# A nanobody against a Mortierellaceae lipid transfer protein

## The starting interface

The starting design was a 125-residue nanobody directed at the phosphatidylglycerol/phosphatidylinositol transfer protein from Mortierellaceae. Nothing here was measured: every structure was computed, and every binding outcome was inferred from those structures.

Target sequence: MKFITAVAAFVLAAVANAQTQPTFTNCATGATDLVINSFSLSPYPLCIGQNVCATGNGQLSAPVTAGAKLNIVGKYLNRIVYTDAHDLCTLLGNQGHPCPVPVTLTSITACVLVKTTAPAGIPVQLQISATNGNGHVLFCQSANGVLAQNC

Starting nanobody: QVQLQESGGGLVQAGGSLRLSCAASGRTDDLFAVGWFRQAPGKEREFVATILLIFPGTYYTDSVKGRFTISRDNAKNTVYLQMNSLKPDDTAVYYCAAKEEPPDDFRDESSYAYWGQGTQVTVSS

A model of the two together, with the target as the first chain:
């Protein structure tokens, strides 16, 4: 009987409404200089044209150094609908942690503008990734169902 | 490569209407948006309207909002600009433009990779 399974699916969909912080998972295929235990966005849902801060908690195995880059890609129906790129050391310096960021730092926050071209009201697959100044992958975090709105 | 062909321009009295068409051909599968820009004599080219092709979205410059409507016909690879309540100030060469990537600003003409040849719209008083 498939009815019990269908009821559970409806309940899960309702719980995953726009107020729920997106679930981020590791998308790196190999070793990374930052191992992330938790990753979150504030505020959420995203406000188009306003700042959002991403906070990653975890452990560095190498300092974050000059030349580190942050990349943001959003997809909808397997099409790229949003891209953004930043100098990560500039963003970290704005948070009081100029590069080189020592391996002893366990909480890393970067804040960026949500561009005015961000899609409103559609569930975006969001990938946030970074490369370190040494050329290594720093981290990769991906979430489905990320929502942005006009506030 | 994408090719854009505008049509539908002409002479019209103030208060009248025209519909411009932008037919897209070539490798159109990857287009993100199609927009209209216009250039009046002695002025810089300015943004008019944009329609998103990947997900719903339309954007207008303030001076045309409520009078102009941008739309698309997916079957014909054609974008339309319906221009109502035309004013002499709407006189310009109208250009269709297309882009493959999400822009920082839909009004930024430098982000559009493909351009049509332009079609003249003249609104007489």
């Amino acid at each position: 009987m498939k009815f019990i399974t269908a009821v559970a699916a409806f309940v899960l969909a309702a719980v995953a409404n726009a107020q729920t912080q997106p679930t981020f998972t590791n998308c790196a295929t190999g070793a990374t200089d930052l191992v992330i235990n938790s990753f979150s966005l504030s505020p959420y849902p995203l406000c188009i044209g306003q700042n959002v801060c991403a906070t990653g908690n975890g452990q560095l195995s190498a300092p974050v150094t000059a030349g580190a880059k942050l990349n943001i890609v959003g997809k909808y129906l397997n099409r790229i609908v949003y891209t953004d790129a930043h100098d990560l050391c500039t963003l970290l310096g704005n948070q009081g942690h100029p590069c080189p960021v020592p391996v002893t730092l366990t909480s890393i926050t970067a804040c960026v503008l949500v561009k005015t071209t961000a899609p409103a009201g559609i569930p975006v697959q969001l990938q946030i990734s970074a490369t370190n100044g040494n050329g290594h992958v720093l981290f990769c975090q991906s979430a489905n169902g990320v929502l942005a709105q006009n506030c | 490569q994408v090719q854009l062909q505008e049509s539908g321009g002409g002479l019209v009295q103030a208060g009248g209407s025209l519909r411009l068409s932008c037919a897209a051909s070539g490798r159109t599968d990857d287009l993100f948006a199609v927009g209209w820009f216009r250039q009046a004599p002695g002025k810089e080219r300015e943004f008019v309207a944009t329609i998103l092709l990947i997900f719903p979205g339309t954007y207008y410059t303030d001076s045309v909002k409520g009078r102009f409507t941008i739309s698309r016909d997916n079957a014909k690879n054609t974008v339309y600009l319906q221009m109502n309540s035309l004013k002499p100030d709407d006189t310009a060469v109208y250009y269709c433009a297309a882009k493959e990537e999400p822009p920082d600003d839909f009004r930024d003409e430098s982000s559009y990779a493909y351009w049509g040849q332009g079609t003249q719209v003249t609104v007489s008083s």

Residues are numbered sequentially along each chain, without an antibody numbering scheme. The nanobody sat across a target strand, Arg79 to Thr83, and a neighbouring loop, Lys115 to Ile122. In CDR1, Asp29 and Asp30 made backbone hydrogen bonds to the target's Arg79, and Phe32 lay against Val81. In CDR2, Ile54 rested on Arg79, and Phe55 on Val81, Pro119 and Ile122. In CDR3, Pro102 covered the strand, Pro103 and Phe106 met Thr117, and Asp104 formed a salt bridge with Lys115.

Each step made one swap in the nanobody and was compared with the parent sequence, meaning the best design up to that point.

## CDR2 and the patch around Val81

The first step put tyrosine in place of Phe55, whose ring lay on the target's Val81, Pro119 and Ile122. The predicted outcome for engagement of the target was an improvement, and the swap was kept. Tyrosine covered the same residues, so the contacts did not explain the gain. It may have preserved the nonpolar packing while giving the ring a polar edge better suited to water.

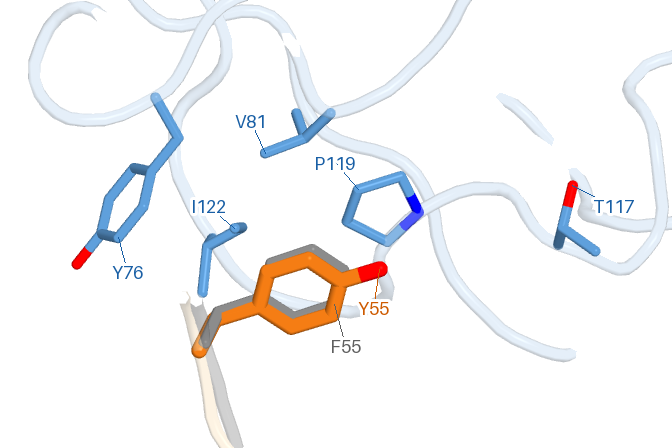
Tyrosine in place of Phe55 near Tyr76, Val81, Thr117, Pro119 and Ile122, with the old side chain gray, the new one orange and the target's residues blue. Here and below, any dashes link polar atoms that lie close in one sampled model; the text follows the consensus of the predictions, so the two can differ.

Next came valine in place of Leu52, a CDR2 residue with no lasting target contact. The mutant was expected to bind more avidly than the parent sequence, and it was carried forward. Valine also stayed off the target, but nearby Ile54 gained packing against the target's Val81. The shorter, branched side chain may have let the loop settle closer.

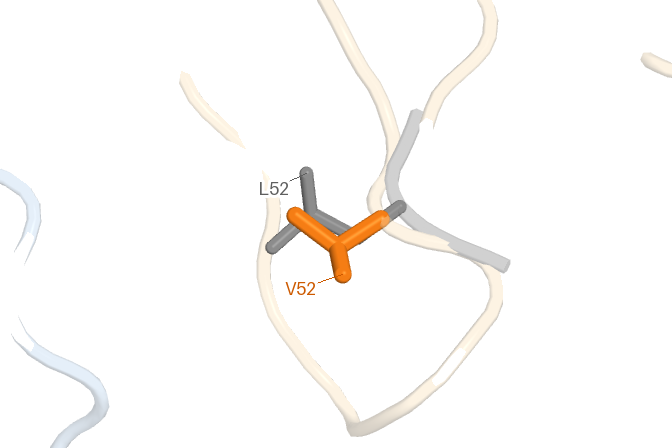
Valine in place of Leu52, with no target residue near enough to draw.

## CDR3 across the strand and loop

Leucine was tried in place of Asp104, the partner of the target's Lys115. The prediction flagged this swap as probably far looser than the parent sequence, and it was dropped. Leucine only grazed Thr83, Lys115 and Thr117. A charge pair had been traded for very little packing, which likely accounted for the loss.

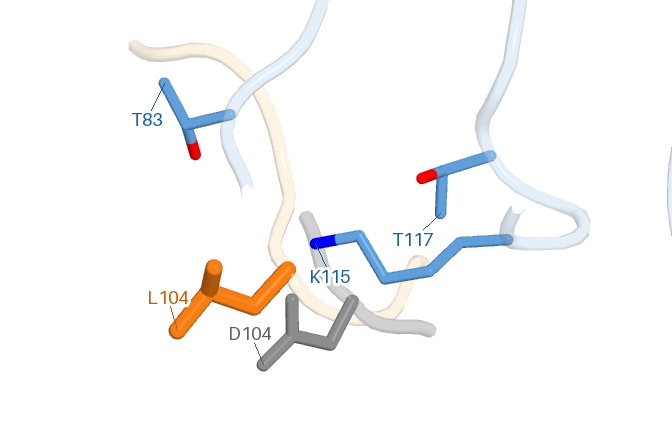
Leucine in place of Asp104, with the target's Thr83, Lys115 and Thr117.

The following step put tyrosine in place of Phe106, which leaned on the target's Thr117. Predicted affinity was essentially unchanged, so phenylalanine stayed. Tyrosine leaned on Thr117 too, while Ile54 lost its contact with Val81. The added hydroxyl apparently offered no net benefit here.

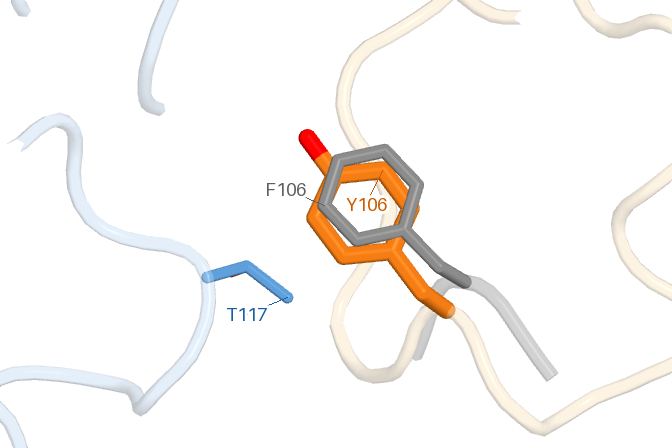
Tyrosine in place of Phe106, beside the target's Thr117.

Phenylalanine then went in place of Pro102, which in this parent sequence sat against the target's Ile80 and Val81. The computed outcome for engagement was a loss, and proline was retained. The new ring met Val81, Tyr82 and Thr117 but left Ile80, and the nanobody shifted on the target. A bulky side chain probably could not fit where the compact proline had.

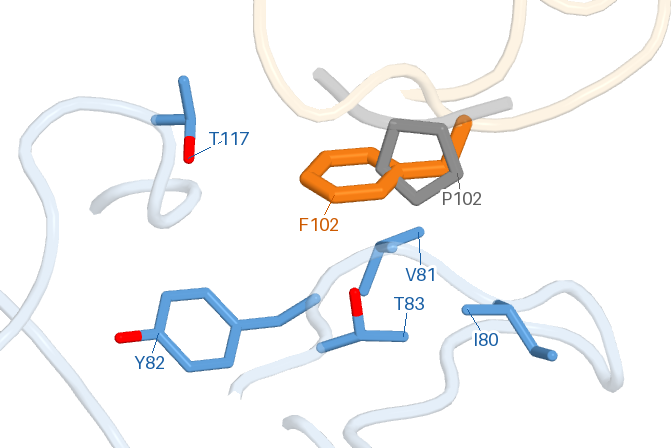
Phenylalanine in place of Pro102, with the target's Ile80 to Thr83 and Thr117.

## CDR2 and CDR3 around Thr117 and Arg79

Back in CDR2, phenylalanine was put in place of Tyr59, which just brushed the target's Thr117. The mutant was predicted to bind much as the parent sequence did, and it was not adopted. Phenylalanine made a similarly faint contact with Thr116, suggesting that the hydroxyl had contributed little.

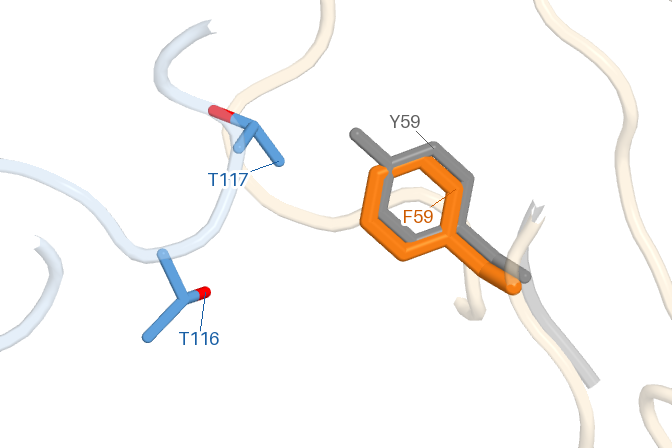
Phenylalanine in place of Tyr59, near the target's Thr116 and Thr117.

At the base of CDR3, methionine went in place of Lys99, which had no consistent contact with the target. The model flagged it as probably tighter, and it joined Tyr55 and Val52 in the parent sequence. Methionine did not engage the target either, so the contacts gave no explanation. An uncharged chain of similar length may have supported the loop better, or eased repulsion from the target's Arg79 and Lys115.

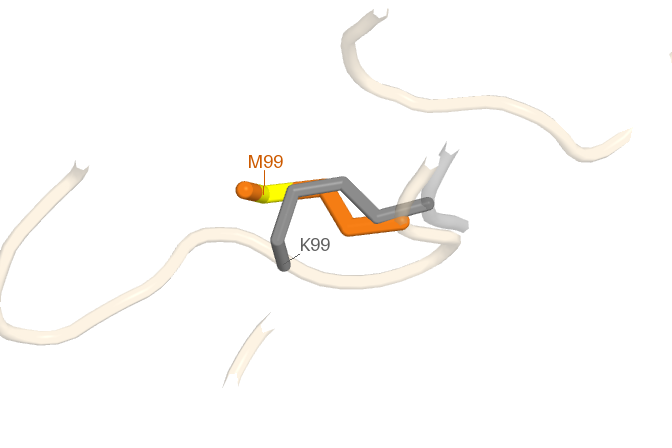
Methionine in place of Lys99, with no target residue close enough to show.

Glutamine was then tried in place of Asp105, a CDR3 residue that grazed the target's Thr117. Computed affinity after the swap was about the same, and aspartate stayed. Glutamine touched Thr117 just as lightly, so the negative charge here seemed dispensable.

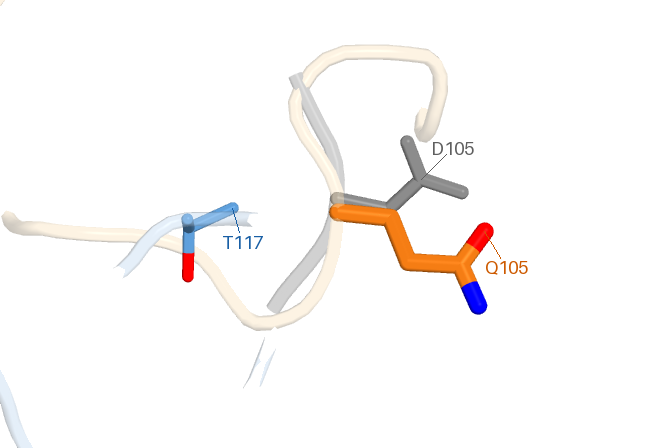
Glutamine in place of Asp105, beside the target's Thr117.

The next step reversed a CDR3 charge with arginine in place of Glu100, which held no stable target contact. The predicted outcome for engagement was no real change, and the swap was left out. Arginine only brushed the target's Arg79, probably too loosely for the like charges to matter.

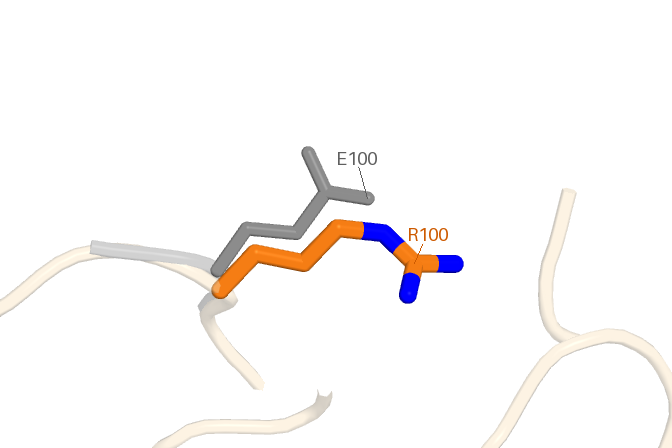
Arginine in place of Glu100, with no target residue in drawing range.

Serine followed in place of Pro103, whose backbone was hydrogen-bonded to the target's Thr117. This mutant was expected to bind far less avidly than the parent sequence, and it was discarded. Serine kept the hydrogen bond, so the contacts did not account for the drop. Proline restricts backbone rotation, and it may have held CDR3 in the shape that fitted the target.

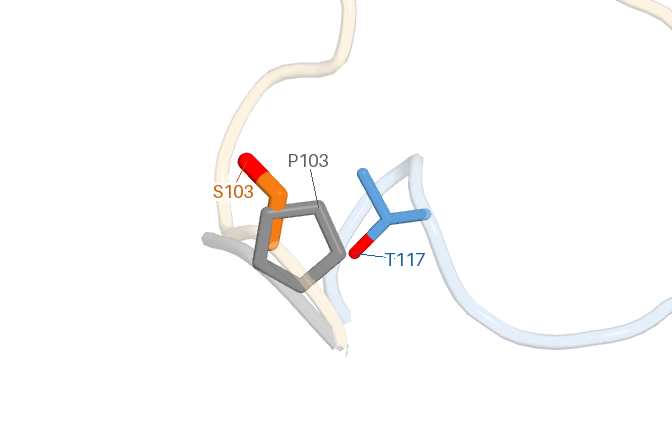
Serine in place of Pro103, with the target's Thr117.

## CDR1 at Arg79

Glutamate was put in place of Asp29, which by then only skimmed the target's Arg79. The prediction marked it as probably indistinguishable from the parent sequence, so it was not kept. Glutamate skimmed Arg79 as well, and its extra reach produced no salt bridge.

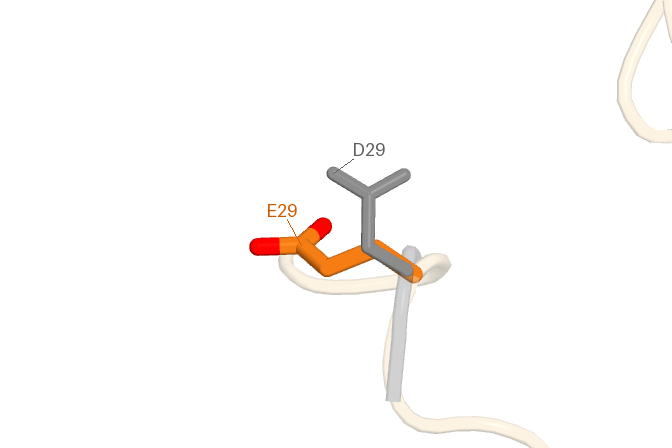
Glutamate in place of Asp29, with no target residue near enough to draw.

Serine was also tried in place of Asp29 and its light touch on Arg79. Predicted affinity was about level with the parent sequence, which stood. Serine made a backbone hydrogen bond to Arg79 without evident benefit. Together, the two swaps suggested that neither length nor charge mattered much here.

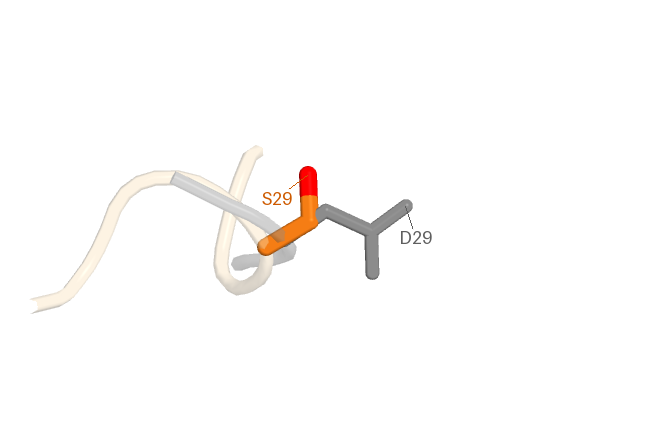
Serine in place of Asp29, with no target residue close enough to show.

Next door, serine went in place of Asp30, which had a backbone hydrogen bond to the target's Arg79. The modelled outcome for engagement was no appreciable change, and aspartate remained. The bond gave way to a glancing contact, implying that the interface did not depend on it.

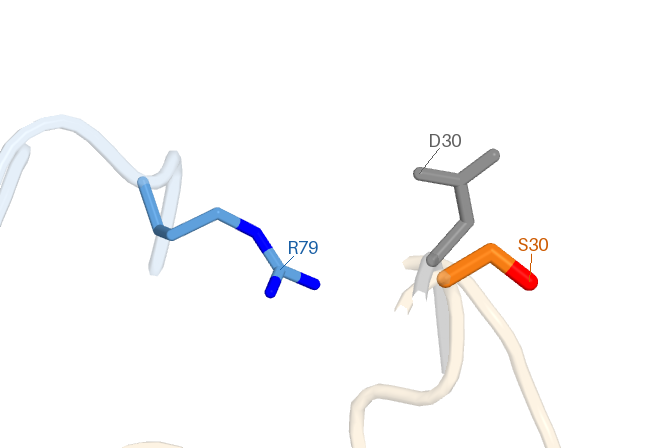
Serine in place of Asp30, beside the target's Arg79.

## CDR3 at Val81 and Lys115

Arginine was put in place of Pro102, which now rested on the target's Ile80, Val81 and Tyr82. The mutant was predicted to bind much less avidly, and it was set aside. Arginine lay against Val81 and Tyr82 and hydrogen-bonded to the backbone of Val81 and to both the backbone and side chain of Thr117. The nanobody's Glu100 also gained a backbone bond to Arg79. However, the Ile80 contact and the bond from Pro103 to Thr117 disappeared. The new polar contacts apparently could not compensate for a disturbed loop.

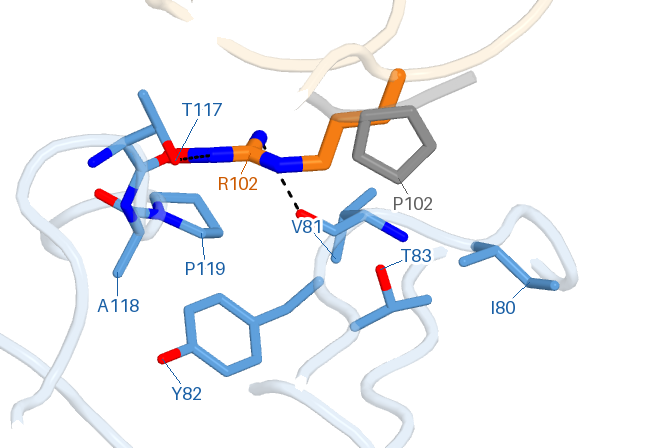
Arginine in place of Pro102, with the target's Ile80 to Thr83 and Thr117 to Pro119.

Leucine was then tried in place of Pro102, over the same stretch of strand. The model flagged it as probably looser than the parent sequence, and proline stayed. Leucine reached Val81 and Tyr82 but not Ile80. Glu100 again bonded to Arg79, while Pro103 lost its bond to Thr117 and Asp104 its salt bridge with Lys115. Aromatic, charged and aliphatic replacements had all fallen short, which pointed to proline's compact, rigid shape as the useful feature.

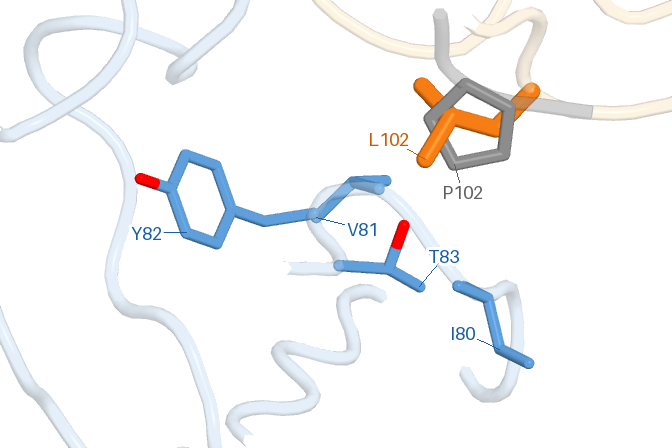
Leucine in place of Pro102, with the target's Ile80, Val81, Tyr82 and Thr83.

Phenylalanine went in place of Asp104, which was salt-bridged to the target's Lys115. Predicted affinity was sharply reduced, and the swap was dropped. The ring lay against Lys115 but could not pair with its charge. As with leucine here, nonpolar contact seemed a poor substitute for the carboxylate.

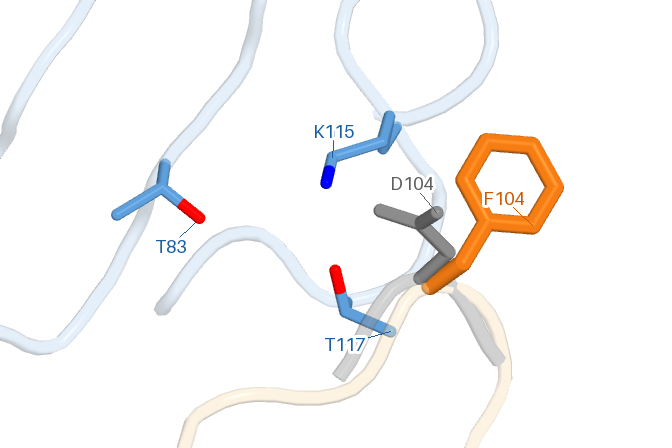
Phenylalanine in place of Asp104, with the target's Thr83, Lys115 and Thr117.

## The whole interface

The best design carried valine in place of Leu52, tyrosine in place of Phe55 and methionine in place of Lys99. It was predicted to bind far better than the starting design, through a confidently modelled interface. In that model, Tyr55 also reached the target's Tyr76, and Asp30 and Leu31 made the backbone bonds to Arg79.

Final nanobody: QVQLQESGGGLVQAGGSLRLSCAASGRTDDLFAVGWFRQAPGKEREFVATIVLIYPGTYYTDSVKGRFTISRDNAKNTVYLQMNSLKPDDTAVYYCAAMEEPPDDFRDESSYAYWGQGTQVTVSS

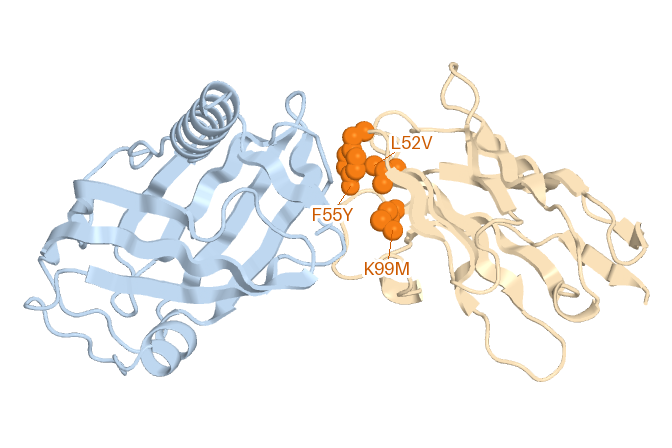
The whole final complex, with the target pale blue, the nanobody pale orange and the side chains that differ from the start as orange spheres.

The predictions favored nonpolar cover around the target's Val81, supplied by Phe32, Ile54 and an aromatic ring at nanobody position 55, where tyrosine did better than phenylalanine. In CDR3 they favored proline at 102 against the strand, proline at 103 beside Thr117 and aspartate at 104 opposite Lys115. Either ring tested served at 106. Away from direct contact, valine at 52 and methionine at 99 were preferred, perhaps as loop support, while positions 29, 30, 59, 100 and 105 tolerated the swaps tried. The changes to avoid, on these predictions, were replacing either proline, even when that added hydrogen bonds, and trading the charge facing Lys115 for a nonpolar side chain.